# Nanobody design against a Salinimicrobium response regulator receiver domain

The target was a response regulator receiver domain-containing protein from Salinimicrobium.

Target sequence: MKTNRELEILIVEDDLIISRLHKFSLKGALKNDIKIVGNGREALSYLDEVAEEKQKILVLLDLNMPVMNGWDFLEACHTRPYANQLVVMVVTSSLFRHDNKRALDYPRVMGFYSKPLRKEHIPQILEHPEVAPLIS

Starting nanobody, numbered sequentially along the chain: QVQLAETGGGLVQPGGARTLSCAASESTFSRLVLGWYRQAPGKPRELVAEIFRFGRINYGDSLKGRFTISRDNAANTVNLQMNNLAPEDTALYYCNAILFRPSDADEYWGQGTQVTVSS

Structure prediction before any mutation:
């Protein structure tokens, strides 16, 4: 029987104020370490390096970022060997009419939220069946 | 540019079944989000089912369980299997396709095919 393994939490957000707010909100509910990166390229590089060491990776993903935006990140990561380890929650400031549908097109996108995350969203994210057993 | 052509409509008895098919003229069919919508006279158009590029499916709230959407990327078709049809399913059924671009989306509609369930 396989035991639960460490959960990695990754915030992909270029706005330093927002990323720190989200880290603070999550730390109020869990003890797991949280990594912040500022764009999709940094996110992919990090995941390519560490994903095989983790059972699951919870990704809070902004769509609008420099260098590599959230859409480019989603296209790149969904075909990676670790794609099924990702639980992606899109957290973005702009809700263009089709953005929800476009994001949900990616199989590992499990939620779509306005940034900044609100107090009621934290339990919803952390209670996801693939995340909840791994919270420390 | 995507052109959509629906087939399979017609008159059907209550409790019957029918399969609608939509052929697309697009060589990059596998990149489309595809769907079926319907509109009864005097009512707003409503989602019946949609199927995304990587297989996620979304059904209209009242239609799940009786209707099944599928896509055949080799044949460039999206199909709607309708079972246990009732008079309230009488409507014009439209094929829909969405192609997402970096900052916009192109949305395409077929001309529709009529399904009429006798009362």
């Amino acid at each position: 029987m396989k035991t639960n393994r460490e959960l990695e939490i990754l915030i992909v957000e270029d706005d330093l104020i927002i990323s720190r707010l989200h880290k603070f909100s999550l730390k109020g509910a869990l003890k797991n370490d949280i990594k912040i990166v500022g764009n999709g390229r940094e996110a992919l590089s990090y995941l390519d390096e560490v994903a095989e060491e983790k059972q699951k990776i919870l990704v809070l993903l902004d769509l609008n970022m420099p260098v590599m935006n959230g859409w480019d990140f989603l296209e790149a990561c969904h075909t990676r060997p670790y794609a099924n380890q990702l639980v992606v929650m899109v957290v973005t400031s702009s809700l263009f009419r089709h953005d929800n549908k476009r994001a949900l097109d990616y199989p590992r996108v499990m939620g779509f939220y306005s940034k900044p995350l609100r107090k009621e969203h934290i339990p919803q994210i952390l209670e996801h069946p693939e995340v909840a057993p791994l919270i420390s | 540019q995507v052109q959509l052509a629906e087939t399979g409509g017609g008159l059907v008895q209550p409790g019957g079944a029918r399969t609608l098919s939509c052929a697309a003229s697009e060589s990059t069919f596998s990149r489309l989000v595809l769907g079926w919508y319907r509109q009864a006279p005097g009512k707003p158009r409503e989602l019946v089912a949609e199927i995304f590029r990587f297989g996620r499916i979304n059904y209209g709230d009242s239609l799940k369980g009786r209707f099944t959407i599928s896509r055949d990327n080799a044949a460039n078709t999206v199909n709607l299997q309708m079972n246990n049809l009732a008079p309230e399913d009488t409507a014009l059924y439209y094929c829909n396709a969405i192609l997402f671009r970096p900052s916009d989306a192109d949305e395409y509609w077929g001309q529709g095919t009529q399904v009429t369930v006798s009362s």

All structures and mutational effects described here came from computation, not from experimental measurement.

## The CDR2 and CDR3 contact surfaces

The first mutant combined F54Y in the nanobody's CDR2 with I98V, F100L and R101K in CDR3, and was a poorer predicted binder than the starting design. In that design, F54 lay against target H78, D105, Y106 and P107, while F100 rested on target H98, K101 and R102. Binder R101 made a backbone hydrogen bond to target R102, and binder I98 only grazed the surface. The mutant could not be placed reliably on the target, so these conservative changes could not be judged separately.

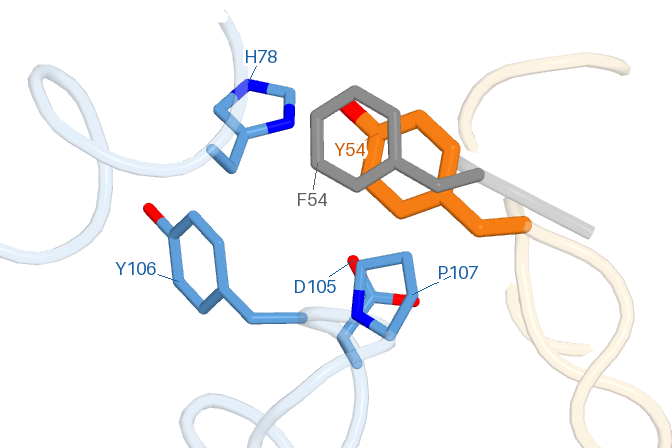
F54Y beside target H78, D105, Y106 and P107, with the old side chain in gray, the new one in orange and target residues in blue. These views use one predicted model apiece and draw its polar contacts as dashes; only those that persist from model to model count as bonds in the text.

F52L with I98E gave a better predicted binder. Binder L52 packed against target K101 and D105, as the phenylalanine had, while E98 made no persistent contact. Elsewhere, binder R53 lost its salt bridge to target D105, and binder R56 its hydrogen bond to the backbone of target V109. These contacts did not explain the gain, although a negative charge near target K101 may have helped. This mutant became the baseline.

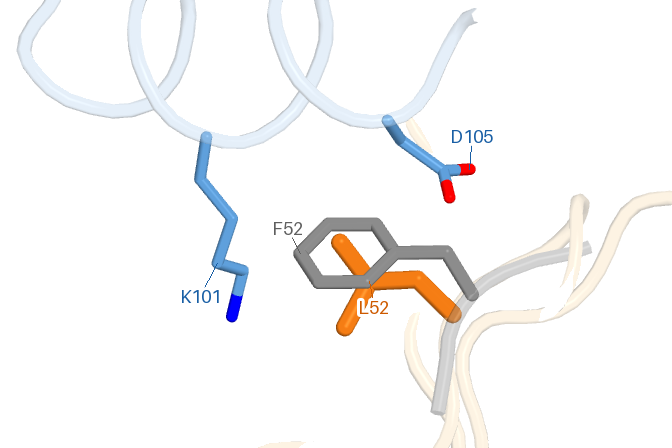
F52L with target K101 and D105.

## CDR2 and the patch around target E75 and D105

The pair R53W and F54Y was predicted to be severely damaging. Binder R53 had formed a salt bridge with target E75, and both R53 and F54 had hydrogen-bonded through their backbones to target D105. No credible complex emerged for the mutant. Tryptophan cannot supply arginine's charge, and tyrosine adds a hydroxyl to a ring already in contact with the target, so either change could have contributed.

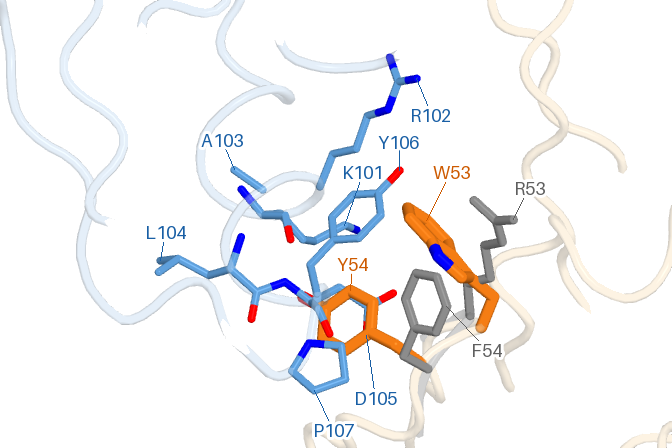
F54Y and R53W, overlaid on the baseline pose, with the target stretch from K101 to P107.

When R53W was combined with R101N, the mutant was expected to be a much weaker binder. Its position on the target was again uncertain. Binder R101 had only brushed target R102 in the baseline, which made the loss of the charge pair between binder R53 and target E75 the likelier cause.

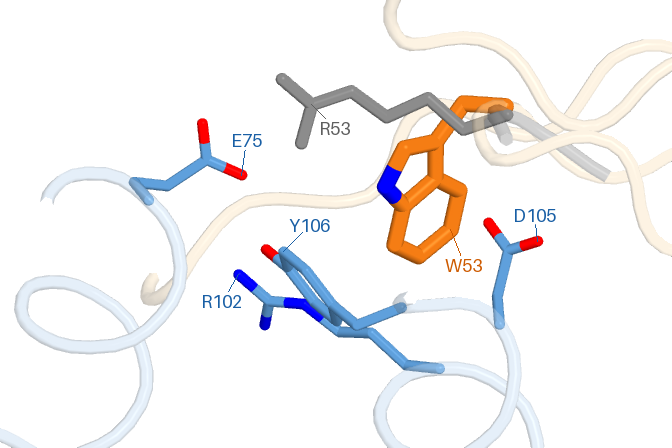
R53W, overlaid on the baseline pose, with target E75, R102, D105 and Y106.

Changing L52R, F54W, G55K and R56P together produced a far poorer predicted binder, with no dependable binding geometry. Binder L52 and F54 had supplied much of the loop's packing, whereas G55 and R56 had lightly touched target D105. Arginine at 52 would bring a positive charge close to target K101. Removing a flexible glycine and introducing a rigid proline might also have reshaped the loop.

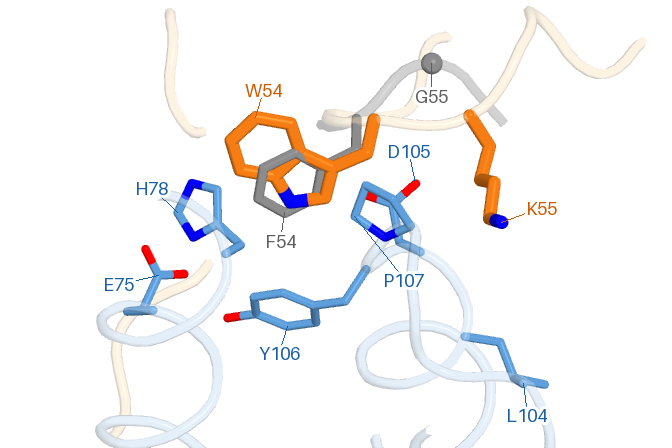
F54W and G55K near target E75, H78, L104, D105, Y106 and P107.

R31Q in CDR1, together with R53I, was predicted to be highly damaging. Binder R31 had no lasting target contact, but isoleucine at 53 could not replace the salt bridge to target E75. As with tryptophan, no reliable complex was found, which suggested that hydrophobic bulk was a poor substitute for charge here.

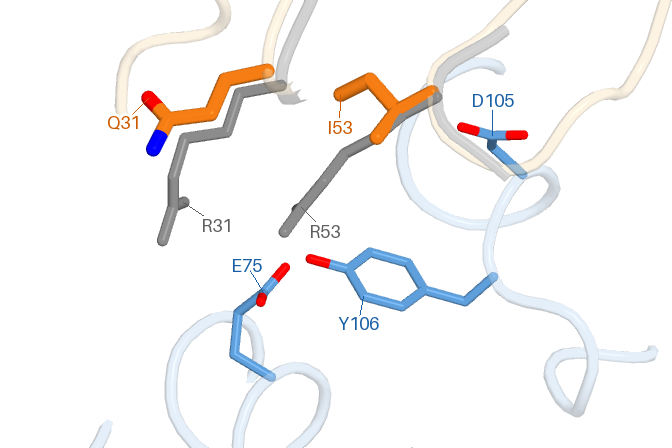
R53I and R31Q, shown with target E75, D105 and Y106.

A mutant carrying R31P and L52A was expected to bind far more weakly, and it had no well-defined placement. Alanine was probably too short to reproduce the packing of binder L52 on target K101 and D105. Although binder R31 lay outside the contact surface, proline there could have distorted CDR1.

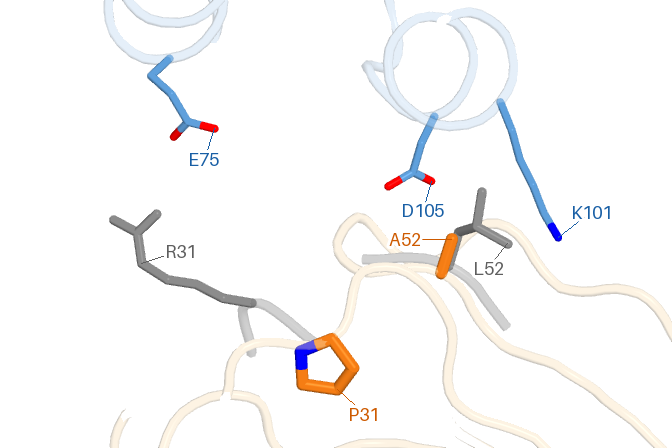
L52A and R31P, shown with target E75, K101 and D105.

F54K with G55N also gave a much poorer predicted binder. The fit of binder F54 against target H78, Y106 and P107 gave way to an uncertain arrangement. A charged lysine may have been ill suited to this ring-lined patch, and asparagine may have disturbed the turn at binder G55.

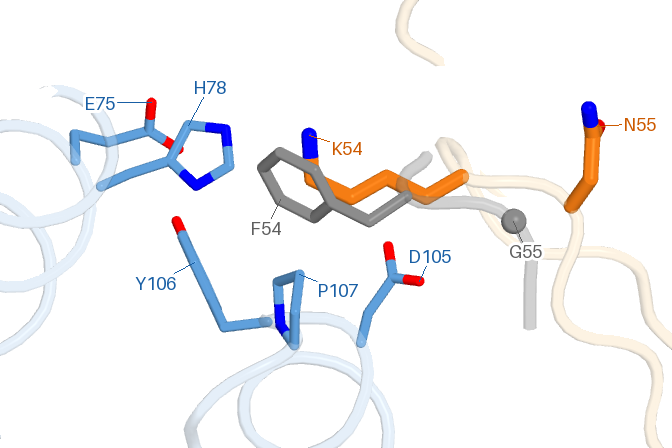
F54K and G55N near target E75, H78, D105, Y106 and P107.

## The surface around target K101 and R102

The combination R31K, V33D, L52F and S103D was predicted to be tolerated, performing about as well as the baseline. The nanobody shifted on the target. Binder D33, replacing a valine with no regular contact, formed a salt bridge with target R102 but also approached the like-charged target D105, so attraction and repulsion may have offset each other. Binder F52 added target R102 to the packing made by leucine, and binder G55 and R56 gained contacts with target D105. Neither K31 nor D103 of the binder engaged the target steadily. The baseline was retained.

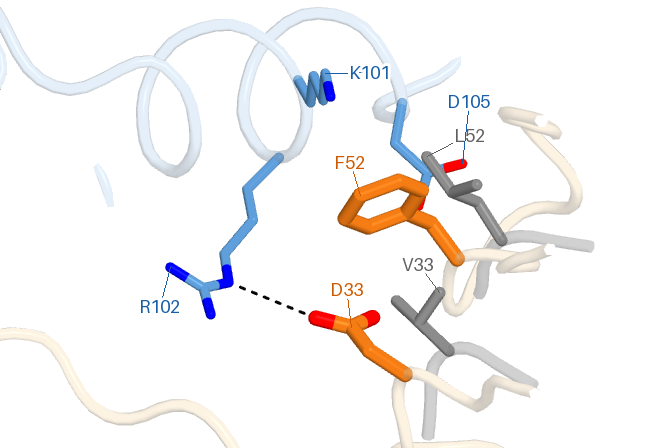
L52F and V33D with target K101, R102 and D105.

E98I with S103D was expected to be a weaker binder. Neither glutamate nor isoleucine at binder position 98 made a stable contact, and D103 lost the serine's faint touch on target F96. The contacts therefore offered little explanation, though losing a negative charge near target K101 was a possible cause.

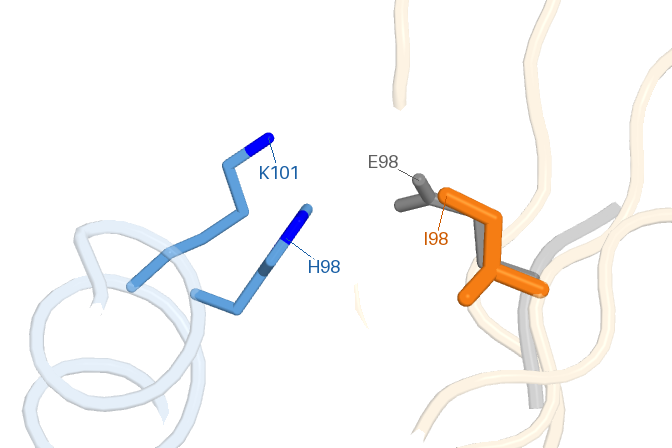
E98I near target H98 and K101.

Introducing F100L and D104T made a poorer predicted binder. Binder L100 still packed on target R102, and position 104 stayed clear of the target with either side chain. An aromatic face can stack against arginine in a way that leucine cannot, which might account for the decline, but a contribution from D104T could not be excluded.

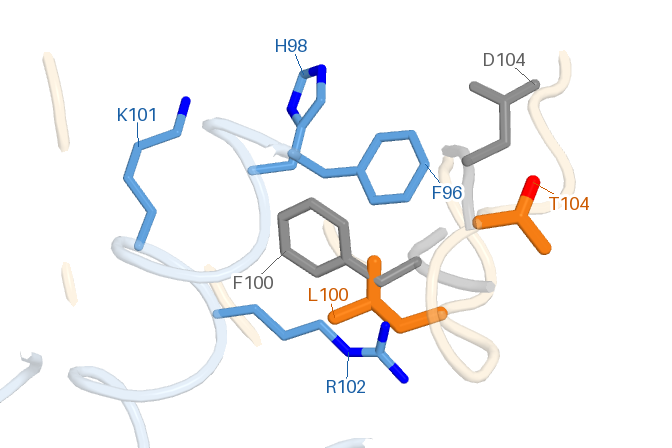
F100L and D104T, shown with target F96, H98, K101 and R102.

## The base and tip of CDR2, and the neighboring CDR3

E50Q with F54T was predicted to be strongly damaging. Binder E50 had formed a salt bridge with target K101, which neutral glutamine cannot do. Threonine was also much shorter and more polar than the phenylalanine lying on target H78 and Y106. No trustworthy complex was obtained, and either loss might have been responsible.

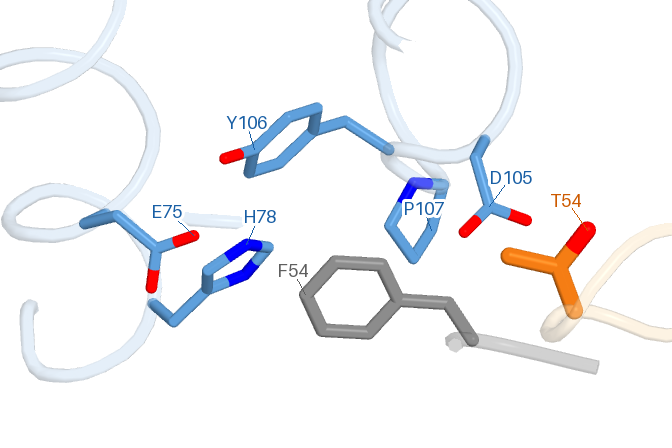
F54T near target E75, H78, D105, Y106 and P107.

The mutant with L52F and R101L was expected to be a weaker binder. Binder F52 touched target K101 and D105 just as leucine had, and position 101 remained in marginal contact with target R102. Binder R53 regained packing and a salt bridge with target D105, while binder F54 lost its backbone hydrogen bond to that residue. The larger ring may have altered how CDR2 sat, and an added salt bridge did not guarantee a better prediction.

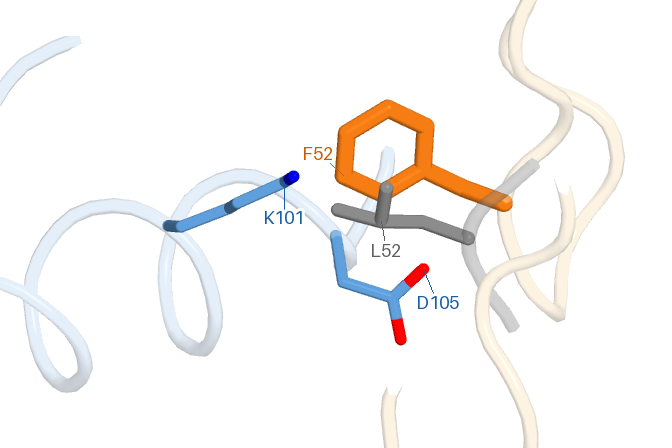
L52F with target K101 and D105.

F54Q and R56G together yielded a far poorer predicted binder that could not be positioned with confidence. Polar glutamine probably replaced the hydrophobic packing of binder F54 poorly. Binder R56 had only skimmed target L104 and D105, but glycine there could have loosened the loop.

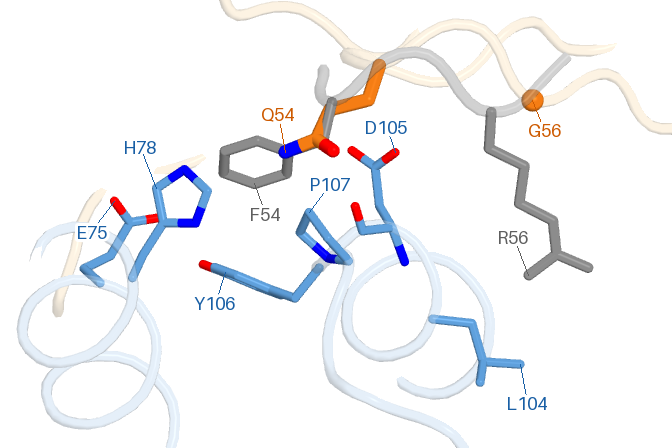
F54Q and R56G near target E75, H78, L104, D105, Y106 and P107.

F54L with P102D was predicted to be advantageous. Binder L54 no longer reached target P107, but it kept the packing on H78, D105 and Y106 and the backbone hydrogen bond to D105. An aromatic ring was therefore not required there. In CDR3, where binder P102 had just grazed target W71, aspartate formed a salt bridge with target R102. Binder R56 also gained packing on target D105, and binder A105 on target H98. The new charge pair was a plausible source of the gain, though it was not tested alone. Both mutations entered the baseline.

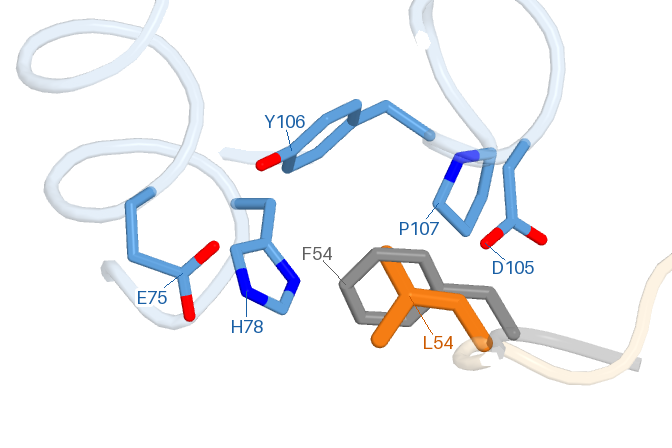
F54L near target E75, H78, D105, Y106 and P107.

## The interface rim and the side chains flanking target K101

The set V33A, I57K, S103D and D104G gave a better predicted binder. Binder positions 33, 57 and 104 made no steady contact before or after, and D103 touched target F96 as lightly as serine had. However, binder D102 gained a hydrogen bond to target N69 and packing on target W71. The effect was probably indirect, perhaps because glycine at 104 let CDR3 settle differently. All four mutations were carried into the baseline.

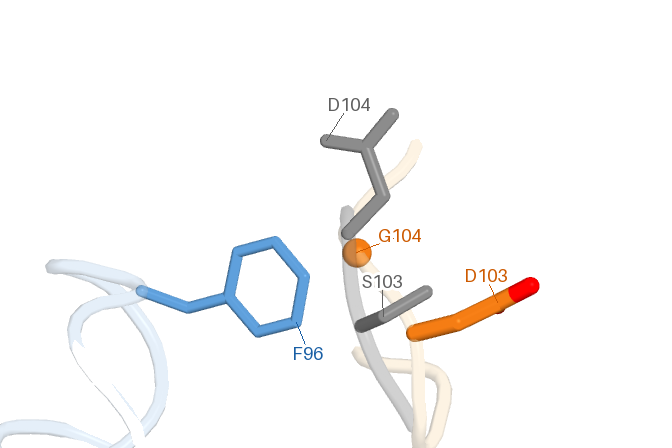
S103D and D104G near target F96.

On this background, L52F with E98I was expected to be a much weaker binder. Binder E98 had by now formed a salt bridge with target K101, and isoleucine could only pack against that lysine. Binder F52 extended its contacts to target L104, and binder R53 regained packing and a salt bridge with target D105. Binder L54 reached target P107, but L54 and R56 both lost their packing on target D105, and R56 its backbone hydrogen bond as well. The missing charge pair and the rearranged CDR2 probably both mattered, and the baseline stood.

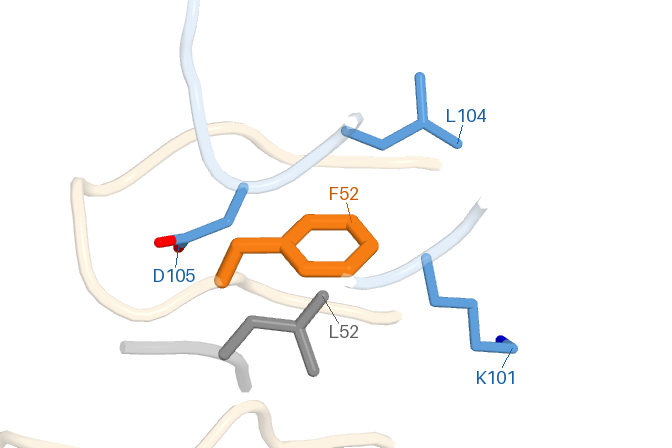
L52F with target K101, L104 and D105.

## The complete interface

The best design carried V33A, F52L, F54L, I57K, I98E, P102D, S103D and D104G. It was a far better predicted binder than the starting nanobody, although its interface was modelled with only moderate confidence.

Final nanobody sequence: QVQLAETGGGLVQPGGARTLSCAASESTFSRLALGWYRQAPGKPRELVAEILRLGRKNYGDSLKGRFTISRDNAANTVNLQMNNLAPEDTALYYCNAELFRDDGADEYWGQGTQVTVSS

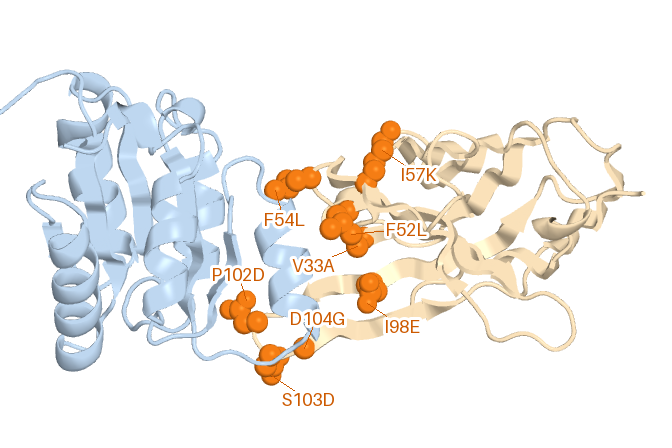
The final complex, with the target in pale blue, the binder in pale orange and side chains that differ from the start as orange spheres.

CDR2 and CDR3 carried the interface, and the predictions favored matching the target's charges with both loops. Acidic side chains at binder positions 50 and 98 paired with target K101. Binder D102 paired with target R102 while also contacting target N69 and W71, and binder R53 paired with target E75 and hydrogen-bonded to target D105 and Y106.

Between these charges, the predictions favored hydrophobic side chains of suitable size. Leucine at binder position 52 covered target K101 and D105, and leucine at 54 lay on target H78, D105 and Y106. An aromatic residue at binder position 100 rested on target H98, K101 and R102, with binder A105 adding packing on H98. Binder R56 held target L104 and D105 through packing and backbone hydrogen bonds, and the backbone of binder R101 bonded to target R102.

The predictions disfavored mutants that removed the charge at binder positions 50, 53 or 98, put alanine or arginine at 52, placed a polar or larger aromatic side chain at 54, or replaced G55 or R56. Phenylalanine at 52 never appeared in a mutant that surpassed the leucine baseline. Because every mutant combined several mutations, these preferences remained inferences about the individual positions.